Mutations at the interface between a nanobody and a Lysinibacillus methyltransferase

A surface that mixes carboxylates with aromatic and aliphatic side chains poses a chemical problem: a binder must cover its nonpolar parts while compensating for the water stripped from its polar ones. Such a site, on a class I SAM-dependent methyltransferase from Lysinibacillus, was the target of a series of nanobody variants. All structures and outcomes came from computation, and none was measured in the laboratory.

Target sequence: MKPHNFENNLQTYNNPSDYDALYANYQDDLHYIQRYLGTKKDPIIELACGTGRIAIPLATHGIPVFGIDLHEGMIQHAIEKAQKQNVEVQFIVQDCTQLQLPITTKFMYMTGNSFQHFLTNDSQNALLQSVKKNLQPGGEFLFDTRNTILSELSVIDKYEEQTVTSNGEQRITFHREEYNPVTQILTCHAVHQQGGKIYEDFILLRYTYPLEMMRLLQQNGFDLVHLYGTWQKHEFHAQSPSMIVHVRSL

Starting nanobody: EVQLVESGGGLVQPGGSLTLSCAASGSIFRRYLLAWYRQAPGKKRELVAGINSGLSTNYMDSVKGRFTISRDNAKNSVYLQMNSLRAEDTAVYYCTAGRERPWGPGGPGYWGQGTLVTVSS

In silico complex, binder last:
């Protein structure tokens, strides 16, 4: 399921170039993948590739990359970015739960906590079966998701944000984040006030408990290779910020 | 609502060290992207260092190797260790916090009052 107002979230911040430049440099996931691949040049598939933040650097080093995203706008930006850098990546608009690709591969990955966009058990199963279908036997899949830290999720988070749009208008946004432990979904609600207009959007993020994750993976024919708490390969523990999940298809 | 209070600024000689601290209110500190900005007199505010909820860090080029950002989520605190200080590091330093978006960081939603660092012989 695609988040409501996905494109609006890409544009919600007045973004000084120095602020974006700093946050664009959080590339520990890229570094993990580069070290994993080493000198291998086998084709790889990136799911939820967005604007190509990882796909493009990998392709610059000669790795054939297929970048998959459901969002046409993100794919168009990725194509434009790759063209400007004179880098070829095969970007494809597809639903990751229903992949129809001309290849199978030894390695697929989905980073940036994109696993949280699969809100239901059915969509999580569909994603994993789609991945398995496009992996060679013994192929590996790597993904991350935010760890469920109940003490943080049990608190309703409210805050204000004031930004300036590209047109120079002031925007005030009121944020409210609330977790539903029955559905395991965090609702990130935003109410925007700009130019006398009020409009709202939502981002929904599914959380998956560690033992729930292990059962999900086993039921879909995957063995765990590694579970880390950070992209720096720290041991996973209850207070880890992330689950970095590296699995092999059986 | 998050409130941020900086401390640790002061006068230091070139080559010296300082540790800036920022205490945050709020039980959801772990989910924020935390950063330090600085502003020298007559200059634009600039991003110095950031640390996300996954503990990944980044630094502006002129401070790499000299400054270290860290966070202590149990104490709701973020730190900036500044070593090998230079005259050009003189500025008011601001602690910031912002909400991470699903595909990347957001802008700072909260700013501290600032703490002055002066590097002078």
């Amino acid at each position: 399921m695609k988040p409501h107002n996905f494109e609006n979230n890409l544009q919600t911040y007045n973004n000084p170039s120095d602020y974006d430049a700093l946050y664009a440099n959080y590339q520990d996931d890229l570094h993990y993948i580069q070290r994993y691949l080493g000198t291998k040049k086998d084709p790889i598939i990136e799911l939820a590739c967005g604007t190509g933040r990882i796909a493009i650097p990998l392709a610059t080093h000669g790795i054939p990359v297929f970048g998959i995203d459901l969002h046409e706008g993100m794919i168009q930006h990725a194509i434009e970015k790759a063209q400007k850098q004179n880098v070829e990546v095969q970007f494809i608009v597809q639903d990751c739960t229903q992949l129809q690709l001309p290849i199978t591969t030894k390695f697929m990955y989905m980073t940036g906590n994109s696993f949280q966009h699969f809100l239901t058990n059915d969509s999580q199963n569909a994603l994993l079966q789609s991945v398995k279908k496009n992996l060679q036997p013994g192929g590996e899949f790597l993904f991350d998701t935010r760890n469920t830290i109940l003490s943080e999720l049990s608190v309703i988070d409210k805050y204000e944000e004031q930004t300036v749009t590209s047109n120079g208008e002031q925007r005030i946004t009121f944020h409210r984040e609330e977790y539903n432990p029955v559905t395991q979904i965090l609702t990130c609600h935003a109410v925007h006030q700009q130019g006398g207009k009020i409009y709202e959007d939502f981002i929904l993020l599914r959380y998956t408990y560690p033992l729930e994750m292990m059962r999900l993976l086993q039921q879909n024919g995957f063995d765990l290779v590694h579970l880390y708490g950070t992209w720096q390969k720290h041991e996973f523990h209850a207070q880890s910020p992330s689950m970095i999940v590296h699995v092999r298809s059986l | 609502e998050v409130q941020l209070v900086e401390s640790g600024g002061g006068l230091v000689q070139p080559g010296g060290s300082l540790t800036l601290s920022c205490a945050a209110s709020g039980s959801i500190f772990r989910r924020y992207l935390l950063a330090w900005y600085r502003q020298a007199p007559g200059k634009k505010r600039e991003l110095v260092a950031g640390i996300n909820s996954g503990l990944s860090t980044n630094y502006m080029d002129s401070v790499k190797g000299r400054f270290t950002i860290s966070r202590d989520n149990a104490k709701n605190s973020v730190y900036l260790q500044m070593n090998s200080l230079r005259a050009e590091d003189t500025a008011v330093y601001y602690c910031t916090a912002g909400r991470e978006r699903p595909w990347g960081p957001g802008g700072p939603g909260y700013w501290g009052q600032g703490t002055l660092v002066t590097v002078s012989s």

Residues were numbered sequentially along each chain, without an antibody numbering scheme. Every trial mutated the running best, initially the starting nanobody.

Trial 1, R101Y, replaced a CDR3 arginine that formed a salt bridge with target Glu161. It was predicted to be tolerated, without gain, and was not kept. The tyrosine lay against target Ile203, so nonpolar contact may have offset the lost charge pair.

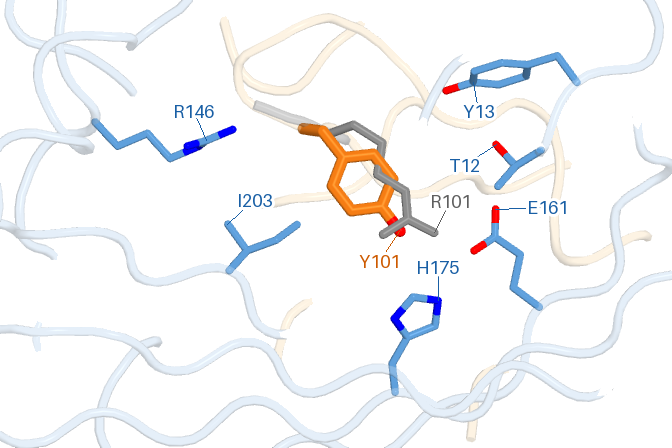
R101Y near target Glu161 and Ile203, with the old side chain gray, the new one orange and target residues blue. These views use one predicted model apiece and draw its polar contacts as dashes; the discussion ignores those that don't recur across predictions.

Trial 2, T57V, changed a CDR2 threonine that grazed target Tyr26. The variant scored about level with the start and was set aside. Valine also stayed at the margin, suggesting that the hydroxyl mattered little.

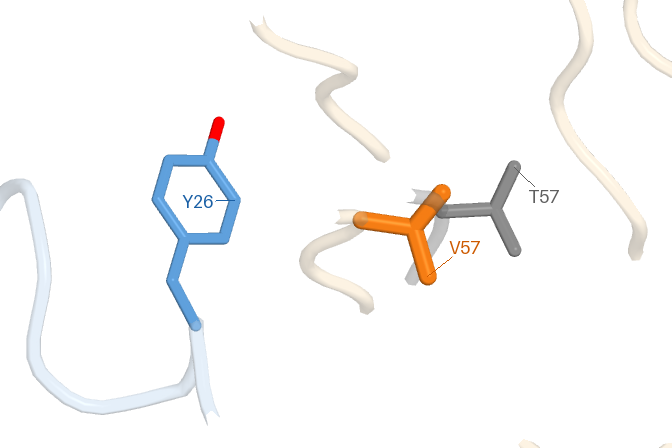
T57V beside target Tyr26.

Trial 3, P105G, removed a CDR3 proline with no persistent target contact. It was predicted to improve binding and became the running best. Glycine only brushed target Leu22, but the nanobody shifted: its Arg31 paired with target Asp157 and its Leu55 engaged target Thr230 and Gln232, while its Ser56 and Tyr110 lost contacts. A freer backbone probably allowed a better overall fit.

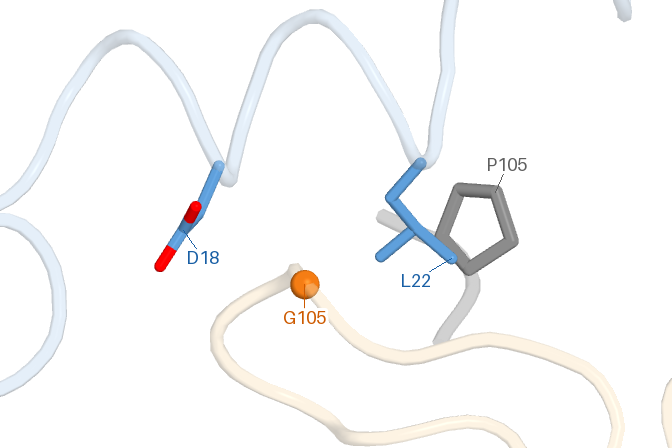
P105G near target Asp18 and Leu22, with the old binder superimposed on the new pose.

Trial 4, W103R+G105P, restored that proline and replaced a CDR3 tryptophan resting on target Thr12 and Ile203. It scored far below the running best. In an altered pose, Arg103 paired with target Asp69 and met His117. The proline presumably undid the earlier gain, and the new salt bridge may have been a poor exchange for the indole's packing.

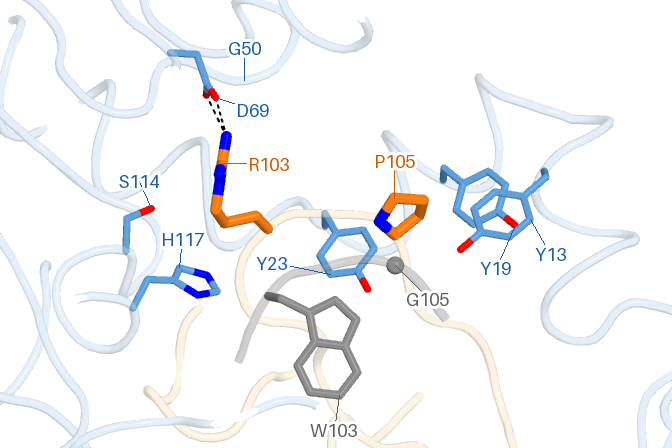
W103R+G105P near target Asp69 and His117, with the old binder superimposed on the new pose.

Trial 5 was L55I+R99K. Leu55 in CDR2 had touched target Thr230 and Pro241, with a backbone hydrogen bond to Gln232, while Arg99 in CDR3 had bridged target Asp157 and Glu177 and lain against Tyr159. The pair was predicted to impair binding. Isoleucine retained only Thr230, and lysine lost Glu177. Either earlier branching or the loss of the broad guanidinium group could have been responsible.

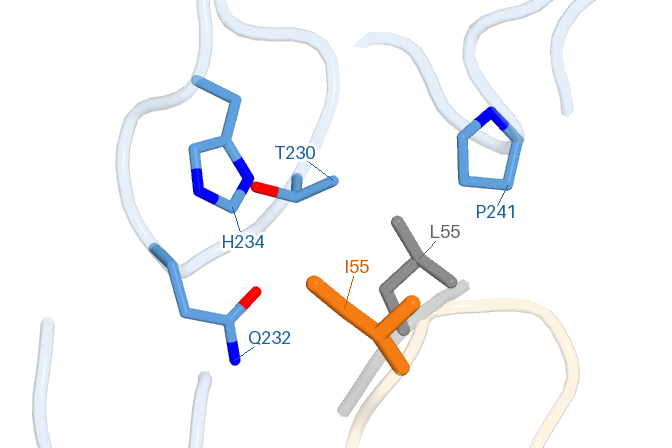
L55I near target Thr230, Gln232 and Pro241.

Trial 6, R30N+W103Y, altered a CDR1 arginine lying against target Glu152, together with the tryptophan on Thr12 and Ile203. It scored below the running best. Asn30 hydrogen-bonded to Glu152, but Tyr103 merely skimmed target Met74. Lost charge and lost aromatic packing were both plausible causes.

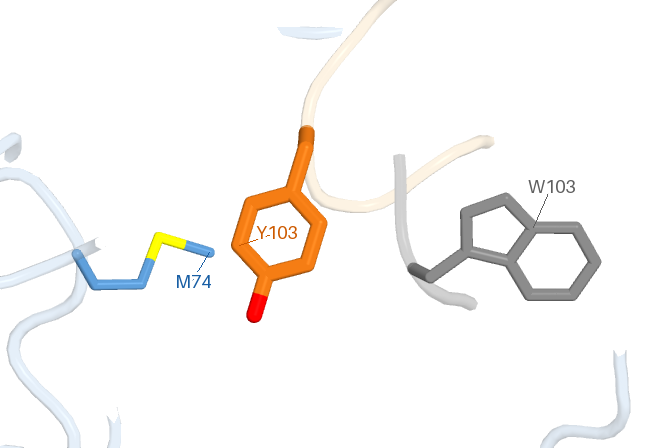
W103Y near target Met74, with the old binder superimposed on the new pose.

Trial 7, R30K+S56R, changed the same arginine and a CDR2 serine set against target Tyr26 and Asp28. The combination was predicted to be severely damaging. No reliable arrangement of the complex emerged, so contacts could not explain the result.

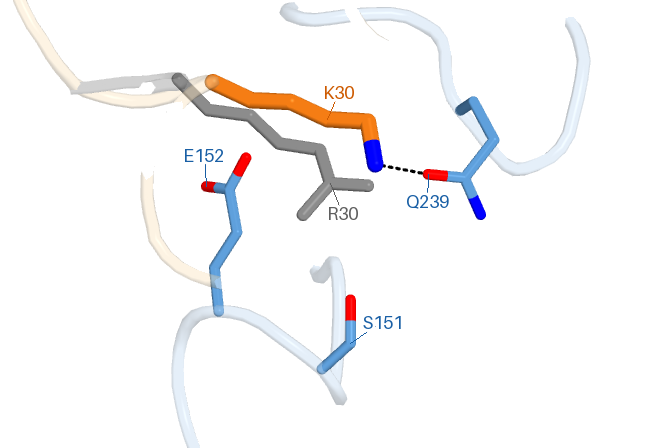
R30K near target Ser151, Glu152 and Gln239.

Trial 8, N52M+S56D, replaced that serine and a CDR2 asparagine that also touched target Tyr26. It scored far below the running best. Met52 reached target Tyr23 as well as Tyr26, while Asp56 sat close to target Asp28 and Asp29. Repulsion between carboxylates was a likely cost, although the methionine's share was not isolated.

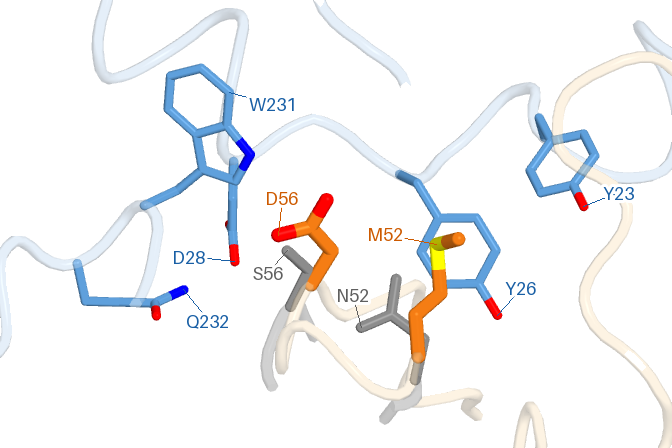
N52M+S56D near target Tyr23, Tyr26 and Asp28.

Trial 9, N52M+W103L, revisited the asparagine on target Tyr26 and the tryptophan on Thr12 and Ile203. It was predicted to impair binding. Met52 again reached Tyr23, but Leu103 scarcely met Thr12, and binder Leu55 lost contacts as the pose moved. Leucine may have been too small to replace the indole, though methionine could also have contributed.

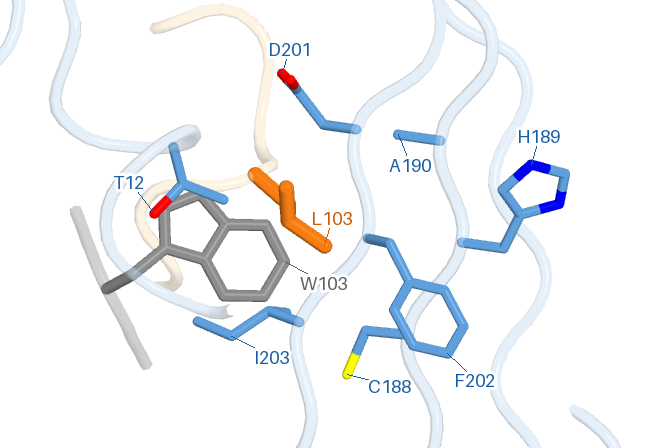
W103L near target Thr12 and Ile203, with the old binder superimposed on the new pose.

Trial 10, L55A, shortened the leucine on target Thr230 and Pro241. This single mutation was predicted to be damaging. Alanine made only glancing contact with Thr230 and Gln232, suggesting that this patch needed a longer nonpolar side chain.

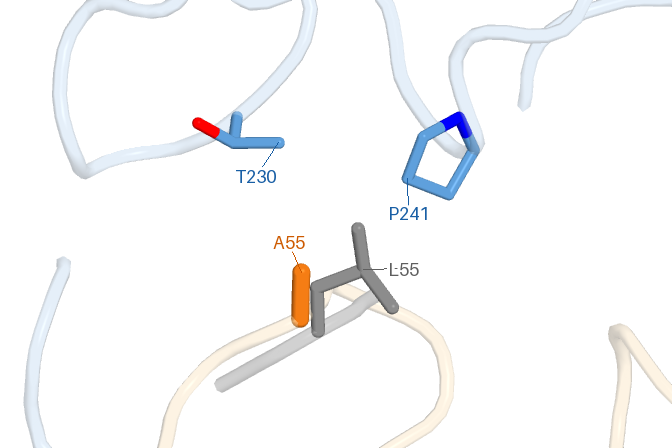
L55A near target Thr230 and Pro241.

Trial 11, R30S, changed only the arginine against target Glu152. It scored below the running best. Serine hydrogen-bonded to Glu152, but the pose moved and binder Arg101 lost its salt bridge. A short, neutral group apparently could not replace a long cation beside this carboxylate.

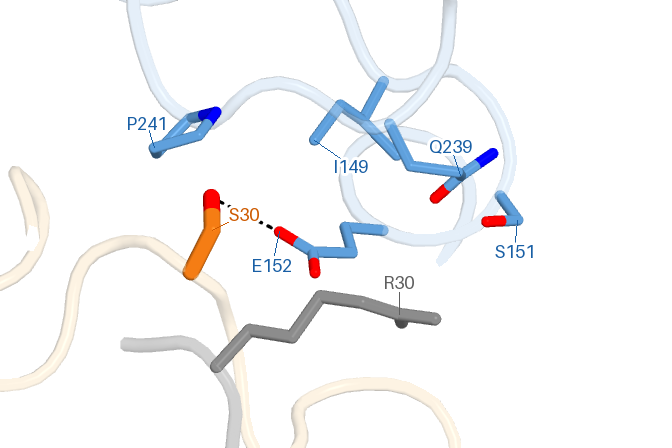
R30S near target Glu152 and Gln239.

Trial 12 introduced G98E+R101S in CDR3. Gly98 had no lasting target contact, whereas Arg101 paired with target Glu161 but lay near target Arg171. The pair was predicted to be advantageous and was carried forward. Neither new residue engaged the target firmly, yet binder Trp103 gained packing against target Cys188 and His189 and a hydrogen bond to Asp201. Relief of charge repulsion may have let the loop settle, but neither mutation could be credited alone.

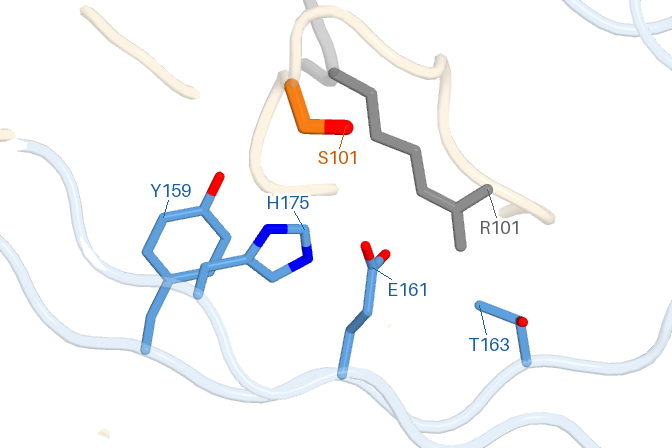
R101S near target Tyr159, Glu161 and His175.

Trial 13, L33I, altered a CDR1 leucine resting on target Tyr26. It scored about the same as the running best and was not retained. Isoleucine hardly reached the ring, a loss perhaps balanced by a new backbone hydrogen bond between binder Gly106 and target Glu161.

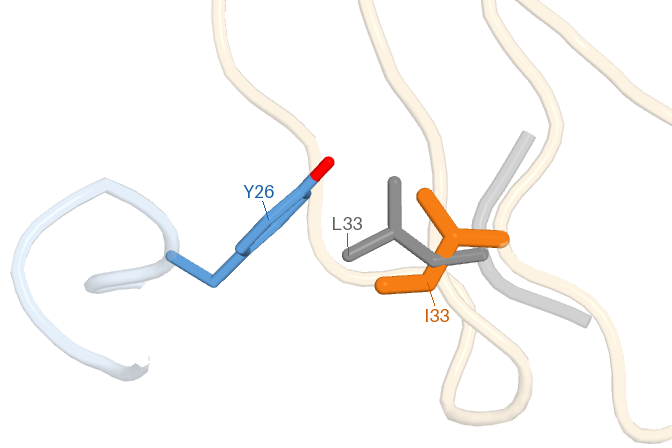
L33I beside target Tyr26.

Trial 14 was I28N+S101Y. Ile28 in CDR1 had grazed target Asp157, and Ser101 had sat loosely among target Tyr23, Tyr159, Glu161 and His175. The variant was predicted to improve binding and became the running best. Asn28 hydrogen-bonded to Asp157. Tyr101 packed against target His175 and Cys188 and hydrogen-bonded to Tyr159, Glu177 and, through its backbone, Tyr23. Both mutations replaced loose contacts with specific ones, so either may have helped. Tyrosine had sat differently in trial 1, suggesting that its fit depended on the surrounding loop.

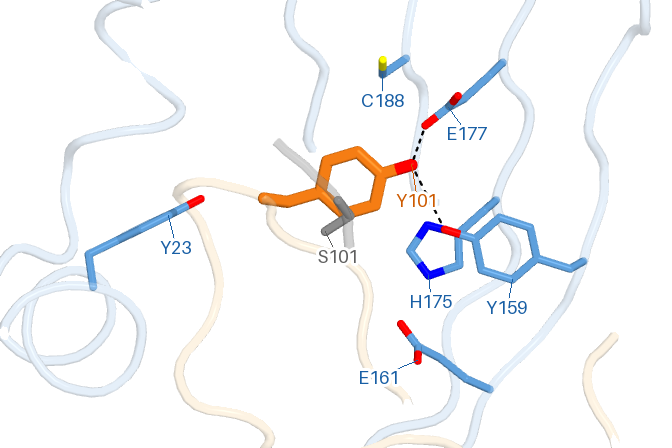
S101Y among target Tyr23, Tyr159, His175, Glu177 and Cys188.

Trial 15 was R30S+E98G. Arg30 by then formed a salt bridge with target Glu152 and hydrogen bonds with Gln239, while Glu98 brushed target Leu22. The variant scored below the running best. Ser30 offered only a hydrogen bond to Glu152, and Gly98 made little contact. Loss of the arginine was a likely cause, given trial 11, although the reversion may have added to it.

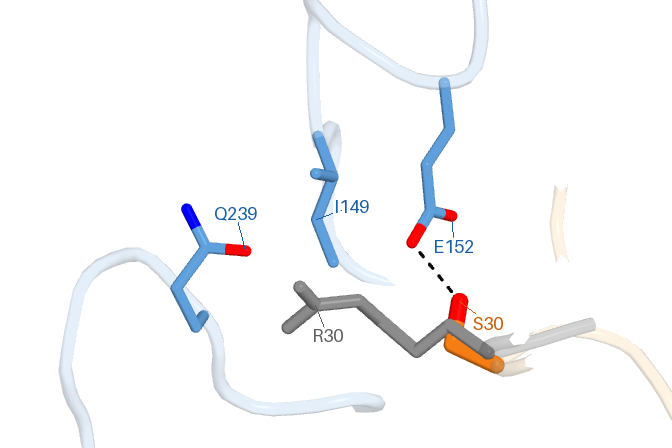
R30S near target Ile149, Glu152 and Gln239.

Trial 16, L33V+I51M, changed the leucine on target Tyr26 and a CDR2 isoleucine at that ring's edge. It was predicted to impair binding. Local contacts were much the same, but binder Tyr101 lost its hold on target Glu177 and Cys188, suggesting an indirect effect on CDR3.

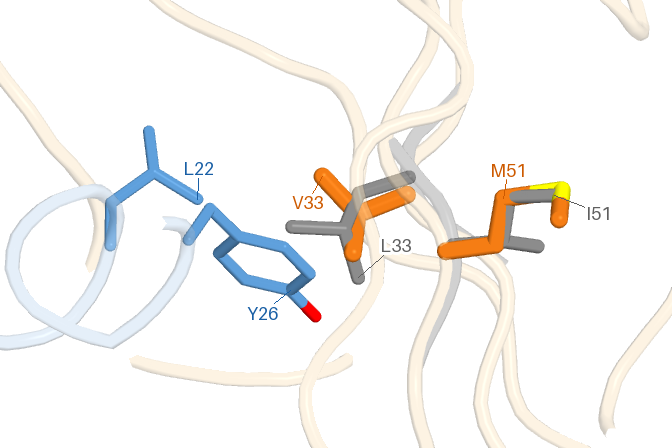
L33V+I51M near target Leu22 and Tyr26.

Trial 17, P108E, replaced a CDR3 proline lightly touching target Gln162 and Thr163. It was predicted to be strongly damaging. Glutamate packed against Gln162, but binder Tyr101 lost its hydrogen bonds to target Tyr159 and Glu177, and binder Glu100 its backbone bond to target Tyr23. This proline may have held the loop in shape, and added negative charge may have suited the acidic surface poorly.

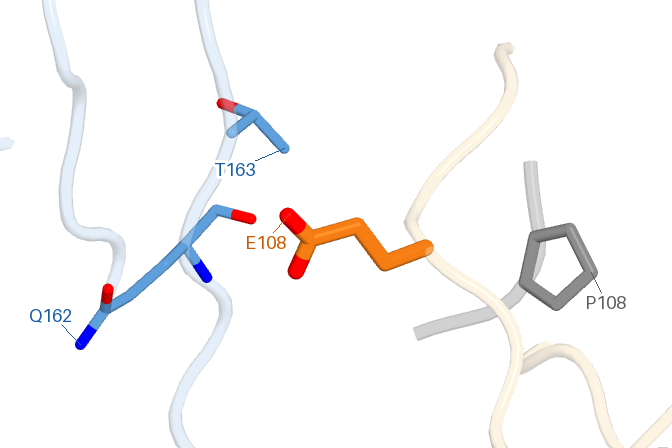
P108E near target Gln162 and Thr163.

The best design overall came from trial 14. It differed from the start by I28N+G98E+R101Y+P105G and scored far above it, with a confidently predicted interface.

Final nanobody: EVQLVESGGGLVQPGGSLTLSCAASGSNFRRYLLAWYRQAPGKKRELVAGINSGLSTNYMDSVKGRFTISRDNAKNSVYLQMNSLRAEDTAVYYCTAEREYPWGGGGPGYWGQGTLVTVSS

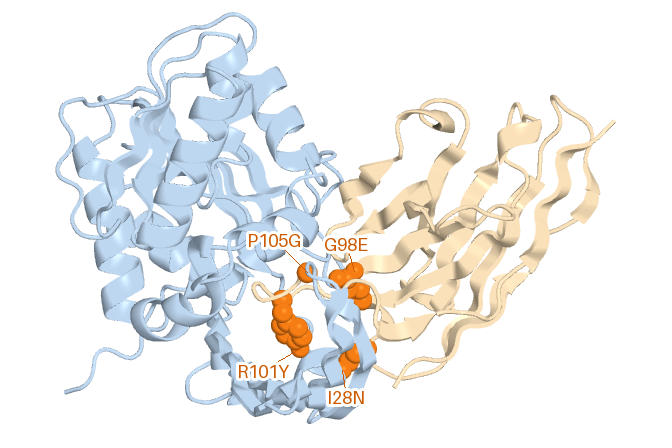
The final complex, with the target pale blue, the binder pale orange and side chains that differ from the start as orange spheres.

The predictions favored arginines facing the target's carboxylates: binder Arg30 at Glu152 and, with less direct support, Arg99 at Asp157 and Glu177. They also favored binder Leu55 on target Thr230 and Pro241, and the large ring of binder Trp103 on target Thr12 and Ile203. Hydrogen-bonding Asn28 and Tyr101 were favored together, in a nanobody with flexible Gly105, rigid Pro108 and a Glu98 of unresolved role. Around target Tyr26, no tested substitution bettered binder Leu33, Asn52 or the small, neutral Ser56. The predictions argued against shortening binder residues 30, 55 or 103, placing a charge at 56, or disturbing the CDR3 conformation that supported Tyr101.